# Fitting a helical minibinder to phosphoheptose isomerase

This site on phosphoheptose isomerase from Bacillota posed a mixed chemical problem. A binder had to cover a helical patch of alanine, proline and leucine while accommodating the glutamates beside it, then reach a neighboring strand and loops bearing tryptophan and arginine. Burying nonpolar surface is generally favorable, but taking water away from a charge is costly unless a partner replaces it.

Target sequence: MNSVFQTNFEHLKEAVNTTTAAYTAPALECIEATKEALLCGNKILLCGNGGSASTASHITNDFVGHMANWNRKGYPAIALTADISVLTALTNDFGYDAVFSRQVETLGVKGDILWGFSTSGNSKNVILAVEACKKAGIKTVIFTCRSGGKLKDMADIWVPVNTDEPMLAEALHLFYIHSIAESIELELDPVR

Starting binder, 84 residues: SVLLEETRRMMTDEYLDQLEEFAEGLDEAAAERRFDPLIRVVERAIARAREEGDEEFAAELERFLAVTLRRKAEFLERMRRRRQ

Predicted structure:
């Protein structure tokens, strides 16, 4: 019987070995849509719960800061997961389901793009954020497990990873968003 | 560009086979939409290739788009037959 580490390692190898070609097109769509928003002077809004909130905050730093090009300007991005006062007030006054959609309604403008992270694809607060984006003319990119839940049918761009295991999906999401963000940086601000 | 370079890598029967394998795990409506990212990427690539003056690659992309649309239609027909 394999240890937990060995079992998870074998699951990761299988997911990666069977992913590369089949999952590229959604990632390319995300790159192009995000580039278009940035070139038009718009911003990236990001959300998710638990480990996916950490994922949203992580990549926000890479946009605002830098990745390979230390000399570029920051790209405008706001993690809707970051302000504890906002999150607690919205939860207390409107319920946890509204914590991202209310921020989309308040901070979002037409032409912005949302990156939502929901491994299950069924997170209610992400679903409501997507609905708010549709009303506001904000394009949605939703990262999920392979199955995609309800969000696979609602997103403008659905980006699944090749696993239904939530913890493995979170690892693959981080790999995806680093690769996507680096691609965006190299296209917009190539290192010379 | 990343768009043209990666699209060229996706222009294979192997990619379409893998896409169909992924789509097998979805309901019919979701399976139909699974082809849409590839179709949209290829359409963007056609426009980009023409903008760059690469008409030969644009023609290759158009032929691949036709193959993709045909494979999508055939796949969905097979799904519908299995439900009967």
């Amino acid at each position: 019987m394999n240890s937990v580490f060995q079992t998870n390692f074998e699951h990761l190898k299988e997911a990666v070995n069977t992913t590369t070609a089949a999952y590229t097109a959604p990632a390319l769509e995300c790159i192009e849509a995000t580039k278009e928003a940035l070139l038009c002077g718009n911003k990236i809004l990001l959300c998710g719960n638990g480990g996916s909130a950490s994922t949203a905050s992580h990549i926000t730093n890479d946009f605002v800061g830098h990745m390979a090009n230390w000399n570029r300007k920051g790209y405008p991005a706001i993690a809707l997961t970051a302000d504890i006062s906002v999150l607690t007030a919205l939860t207390n006054d409107f319920g946890y389901d509204a914590v991202f959609s209310r921020q989309v309604e308040t901070l979002g403008v037409k032409g912005d793009i949302l990156w939502g992270f929901s491994t299950s694809g069924n997170s209610k607060n992400v679903i409501l954020a997507v609905e708010a984006c549709k009303k506001a003319g904000i394009k949605t990119v939703i990262f999920t497990c392979r199955s995609g839940g309800k969000l696979k049918d609602m997103a403008d761009i659905w980006v699944p990873v090749n696993t239904d295991e939530p913890m493995l999906a979170e690892a693959l999401h981080l790999f995806y968003i680093h690769s996507i963000a680096e691609s965006i940086e190299l296209e917009l601000d190539p290192v010379r | 560009s990343v768009l043209l370079e990666e699209t060229r890598r996706m222009m294979t029967d192997e990619y379409l086979d893998q896409l169909e394998e992924f789509a097998e795990g979805l309901d019919e409506a979701a399976a139909e939409r699974r082809f849409d990212p590839l179709i949209r990427v290829v359409e963007r690539a056609i426009a980009r290739a023409r903008e760059e003056g690469d008409e030969e690659f644009a023609a290759e992309l158009e032929r691949f788009l036709a193959v993709t649309l045909r494979r999508k239609a055939e796949f969905l027909e097979r799904m519908r037959r299995r439900r009967q």

All structures and binding effects described here came from computation rather than experiment.

In the starting model, the binder's first helix lay against target Leu28, Glu32 and Glu187, and its second reached target Ala21, Ala22 and Arg146. The third ran from target Asp153 and Trp158, across Ala25 and Pro26, to Glu29 and Glu32. Each variant was built on and compared with the current lead, initially this starting design.

## Arg33Pro

Arg33Pro left predicted binding about the same and was not kept. In the binder's third helix, Arg33 had rested against target Asp153 and formed a salt bridge with it, whereas proline made no lasting contact. That salt bridge appeared to be dispensable.

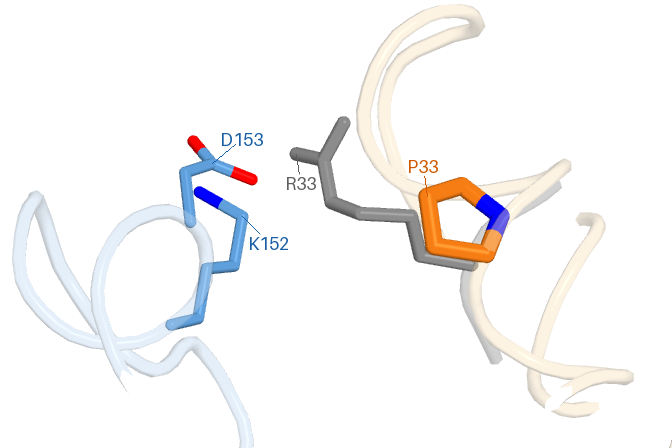
Arg33Pro beside target Lys152 and Asp153, with the old side chain in gray, the new one in orange and target residues in blue. Dashes in these pictures mark polar contacts in a single prediction; the discussion ignores those that don't recur across predictions.

## Tyr15Arg/Arg40Phe

Tyr15Arg/Arg40Phe was predicted to weaken binding greatly. Tyr15, in the binder's second helix, had covered target Ala21 and Ala22 and hydrogen-bonded to the Ala21 backbone, while Arg40, in the third, had paired with target Glu29. The variant could not be placed reliably. A charge facing alanines and a nonpolar ring facing a carboxylate were both plausible mismatches, but their effects could not be separated.

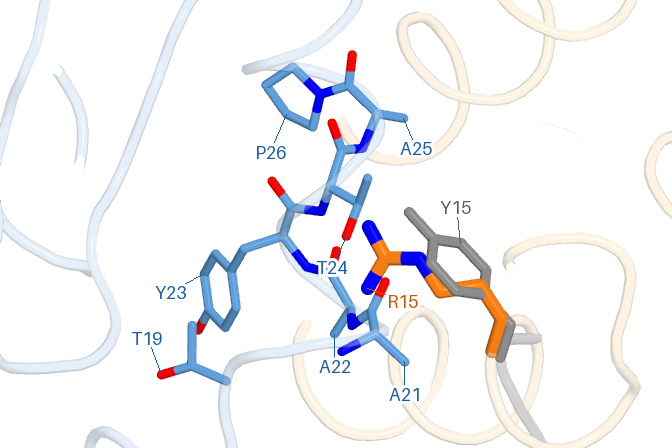
Tyr15Arg, laid onto the earlier design's pose, near target Ala21, Ala22 and Tyr23.

## Val2Arg/Arg33Lys

Val2Arg/Arg33Lys came out behind in the prediction. At the start of the binder's first helix, arginine still touched target Glu187 but lost the backbone hydrogen bond that valine had made to it. Binder Lys33 kept the salt bridge to target Asp153 without arginine's packing. Either loss could have contributed.

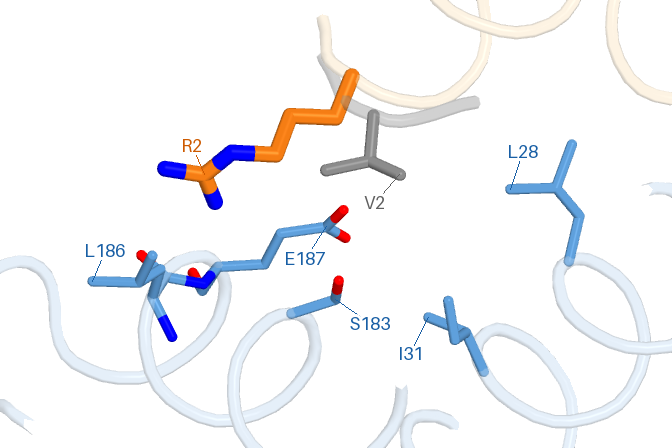
Val2Arg near target Ser183, Leu186 and Glu187.

## Val41Met

Val41Met was predicted to destabilize the complex. Valine, in the binder's third helix, had sat against target Ala25 and Leu28. Methionine kept Leu28 but left Ala25 and extended to target Glu29 and Glu32, suggesting that a longer side chain overshot the nonpolar patch.

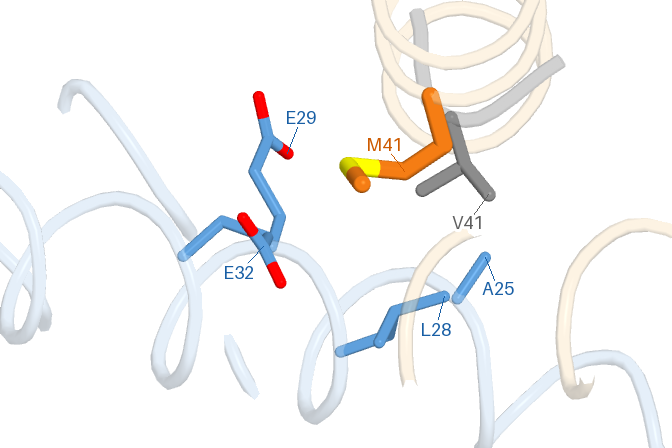
Val41Met among target Ala25, Leu28, Glu29 and Glu32.

## Thr7Ile

With Thr7Ile, predicted binding was essentially unchanged, and the current lead stayed. This first-helix threonine had only grazed target Leu28, and isoleucine found no steady partner, although binder Val41 gained contact with target Glu29. The added hydrophobic surface apparently had little to bury itself against.

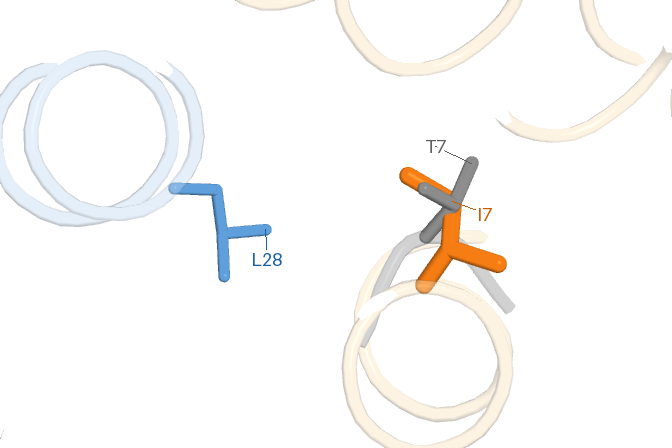
Thr7Ile near target Leu28.

## Arg33Tyr

Arg33Tyr fell far behind in the prediction. The original arginine had paired with target Asp153, but the tyrosine variant had no dependable binding arrangement. Since proline had given up the same salt bridge without penalty, difficulty accommodating the ring seemed a likelier cause than lost charge, though no contacts could confirm it.

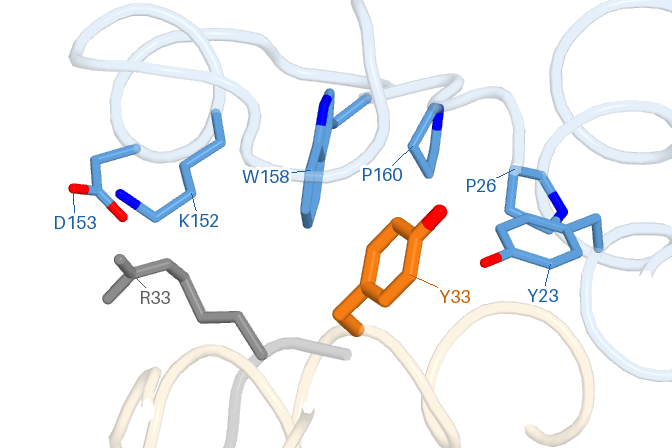
Arg33Tyr, laid onto the earlier design's pose, near target Lys152, Asp153 and Trp158.

## Val2Lys/Tyr15Met

Val2Lys/Tyr15Met was predicted to weaken binding. Lysine still touched target Glu187, and methionine still covered target Ala21 and Ala22, but the hydrogen bonds to Glu187 and Ala21 disappeared. Binder Met10 also lost contact with target Thr24. Packing alone seemed an inadequate substitute, although neither mutation was tested separately.

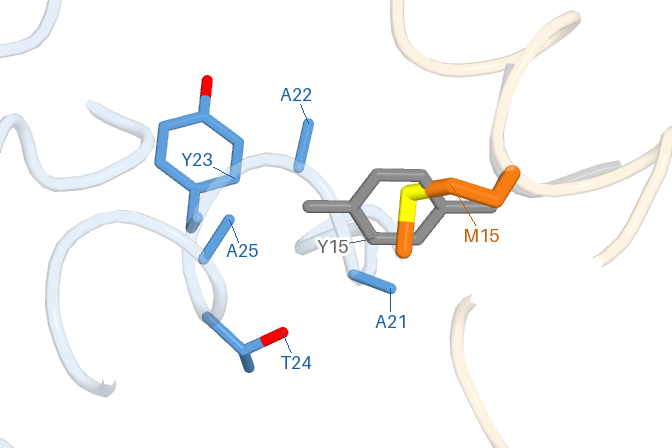
Tyr15Met beside target Ala21, Ala22 and Thr24.

## Arg40Lys

Arg40Lys came out about level in the prediction and was not carried forward. Lysine preserved the salt bridge to target Glu29 but not arginine's packing against it. Meanwhile, binder Val41 picked up target Glu29, and binder Val2 reached target Ser183. Either flexible, positively charged side chain appeared adequate here.

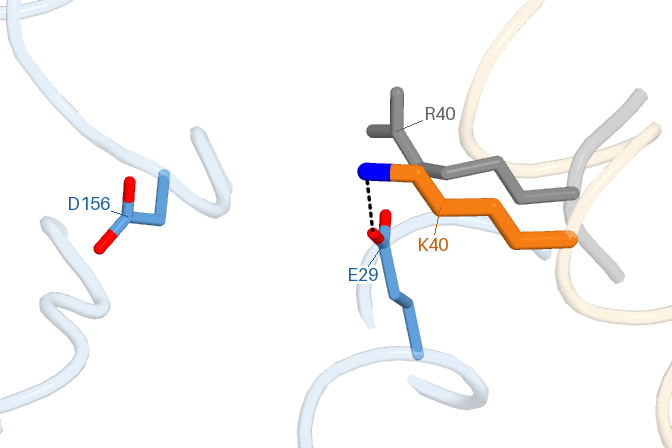
Arg40Lys with target Glu29 and Asp156.

## Ala30Gly

Ala30Gly was predicted to strengthen binding and became the current lead. Alanine, early in the binder's third helix, had only brushed target Lys152 and Asp153, and glycine made no persistent contact. Binder Arg44 no longer sat near the like-charged target Lys139, but that had also happened in Val2Arg/Arg33Lys, which fell behind. The contacts did not clearly explain the gain.

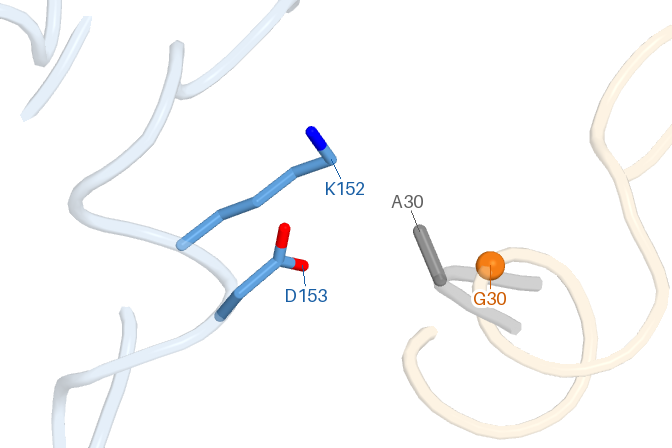
Ala30Gly beside target Lys152 and Asp153.

## Arg40Tyr

Arg40Tyr was predicted to destabilize the complex severely. The salt bridge to target Glu29 vanished, and the binder adopted a different pose, with tyrosine lying against target Trp158 and hydrogen-bonding to its backbone. Alongside the tolerated lysine, this suggested that a positive charge here helped hold the original arrangement. Attractive new contacts can mislead when the whole binder has moved.

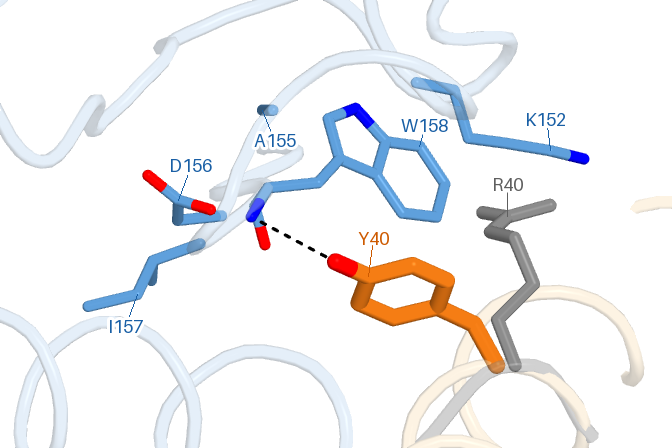
Arg40Tyr near target Asp156, Ile157 and Trp158, with the old binder laid onto the new pose.

## Val41Tyr

Val41Tyr came out far behind in the prediction. Valine had fitted against target Ala25 and Leu28, whereas the tyrosine variant could not be positioned with confidence. As with methionine, the likely problem was too much bulk for the space.

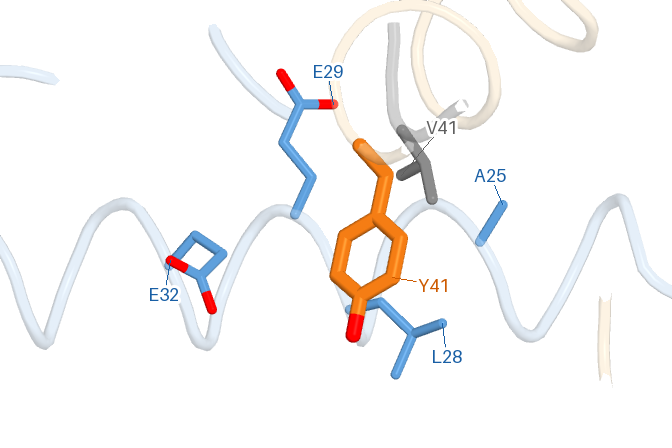
Val41Tyr with target Ala25, Leu28, Glu29 and Glu32.

## Pro37Ser

Pro37Ser was predicted to strengthen binding greatly, and it joined Ala30Gly in the current lead. Proline, within the binder's third helix, had rested on target Ala25 and Pro26. Serine instead hydrogen-bonded to target Glu29.

The changes spread further. Binder Phe22 left target Tyr23 and gained a backbone hydrogen bond to target Arg146, while binder Asp27 formed a salt bridge with target Lys152. Binder Arg33 traded its salt bridge with target Asp153 for a hydrogen bond to the Lys152 backbone. A small hydroxyl group plausibly suited this boundary between nonpolar and acidic surface, and removing a helix-distorting proline may also have let the binder settle better.

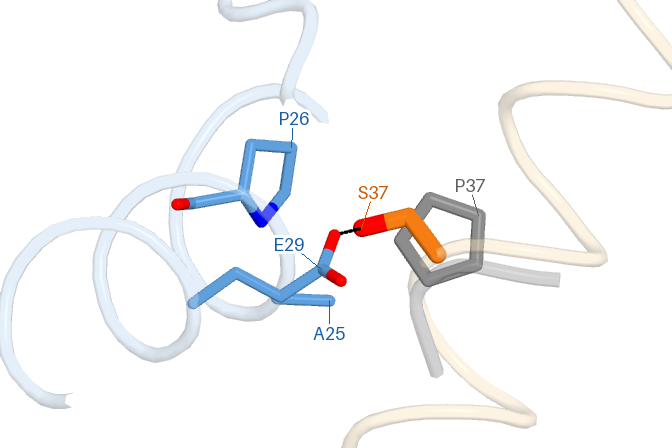
Pro37Ser beside target Ala25, Pro26 and Glu29.

## Leu3Ile/Ser37Leu

For Leu3Ile/Ser37Leu, the prediction was much weaker binding. In the binder's first helix, isoleucine retained leucine's contact with target Glu32. Binder Leu37 lay against target Ala25, Pro26 and Glu29 but could not supply serine's hydrogen bond. The second helix gained some packing yet lost its hydrogen bonds to target Ala21 and Arg146. Ser37Leu was the likelier cause, though the pairing left that unproven.

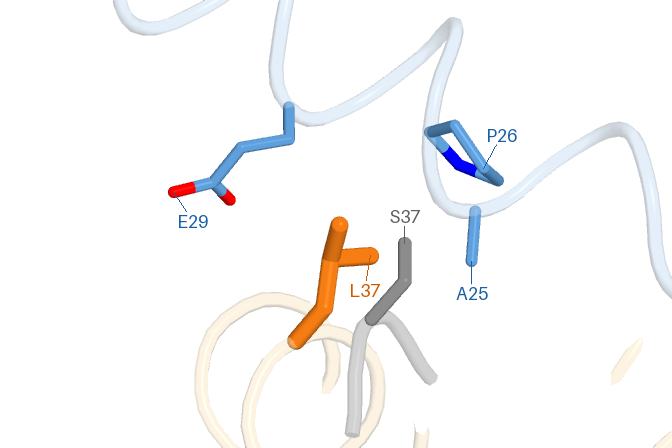
Ser37Leu beside target Ala25, Pro26 and Glu29.

## Phe22Trp

Phe22Trp was predicted to destabilize the complex. In the current lead, this second-helix phenylalanine nestled among target Ala22, Arg146, Pro160 and Asn162, with a backbone hydrogen bond to Arg146. Tryptophan retained only Pro160. Binder Gln18 gained contact with target Thr20, but binder Tyr15 lost its hydrogen bond to target Ala21. The larger ring probably fitted poorly and shifted its helix.

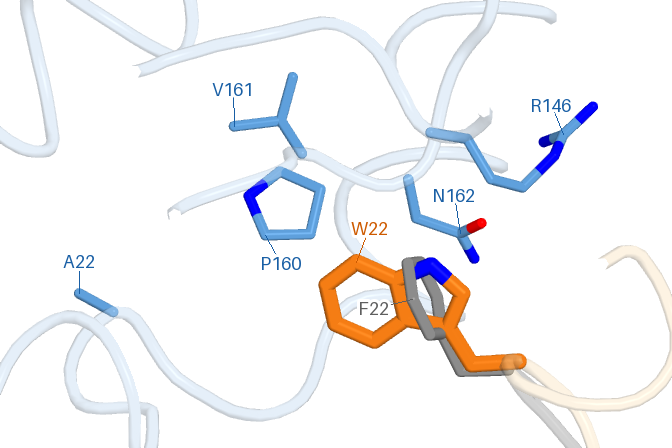
Phe22Trp among target Ala22, Arg146, Pro160 and Asn162.

## Gln18Glu

Gln18Glu made no appreciable difference to predicted binding and was not retained. Both side chains only skimmed target Thr20 and Ala21 from the binder's second helix, so the new charge probably remained mostly in water.

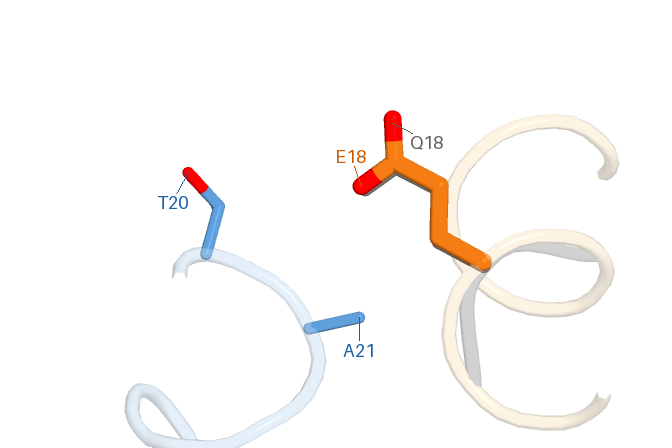
Gln18Glu near target Thr20 and Ala21.

## Gly25Gln/Arg34Thr

Gly25Gln/Arg34Thr came out ahead in the prediction and became the current lead. At the end of the binder's second helix, glycine had scarcely reached target Arg146. Glutamine lay against it and hydrogen-bonded to both Arg146 and target Asn162, although binder Phe22 lost its backbone bond to Arg146.

In the third helix, binder Arg34 had contacted target Trp158 and Pro160, while threonine only brushed Trp158. Glutamine's amide, able to donate and accept hydrogen bonds, offered a plausible explanation for the gain, but neither mutation could be credited alone.

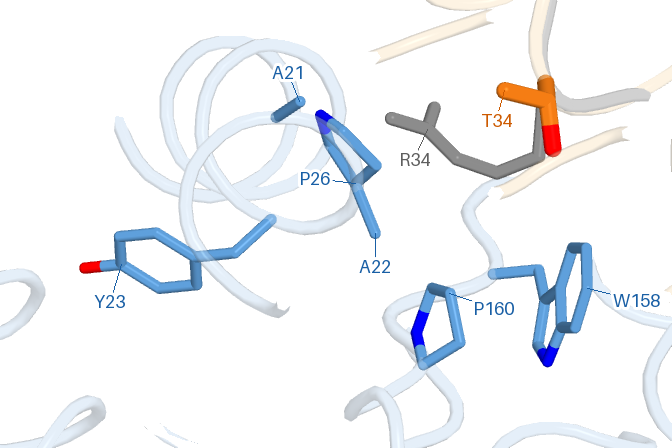
Arg34Thr near target Tyr23, Pro26, Trp158 and Pro160.

## The resulting design: Gly25Gln/Ala30Gly/Arg34Thr/Pro37Ser

The best design overall carried Gly25Gln/Ala30Gly/Arg34Thr/Pro37Ser. It came out far ahead of the starting binder in the prediction, with a confidently modelled interface.

Final sequence: SVLLEETRRMMTDEYLDQLEEFAEQLDEAGAERTFDSLIRVVERAIARAREEGDEEFAAELERFLAVTLRRKAEFLERMRRRRQ

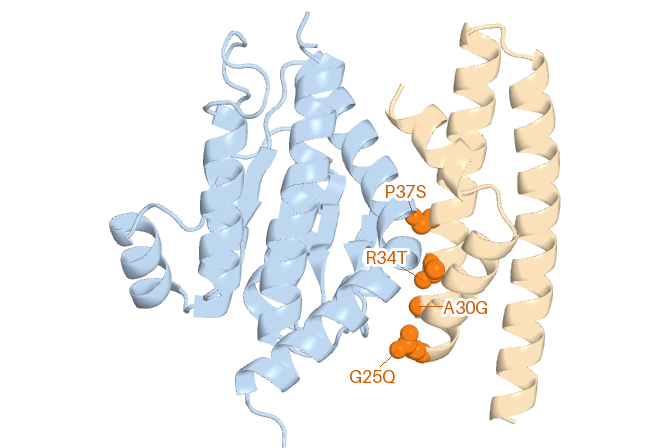
The final complex, with the target in pale blue, the binder in pale orange and side chains that differ from the start as orange spheres.

## What the predictions favored at this site

Over target Ala25, Pro26 and Leu28, the predictions favored compact side chains: valine at binder position 41 and a small hydrogen-bonding serine at 37. The adjoining acidic surface suited positive charge, with arginine or lysine at binder position 40 facing target Glu29. Binder Arg44 and Arg48 met target Glu32, though neither was varied.

On the binder's second helix, the favored residues were Tyr15, hydrogen-bonded to the backbone of target Ala21, and Phe22, whose ring reached target Arg146 and Pro160. Binder Gln25 engaged the target's polar loop residues and was favored together with Thr34. Glycine was preferred at binder position 30 for unclear reasons. On the first helix, binder Val2 kept a backbone hydrogen bond to target Glu187 that was lost in the paired variants carrying arginine or lysine there.

The predictions argued against larger side chains at binder positions 22 and 41, tyrosine at 33 or 40, and proline or probably leucine at 37, while the substitutions at peripheral positions 7 and 18 made little difference. Overall, they favored a close fit over the nonpolar patch, with hydrogen bonds and complementary charges around it.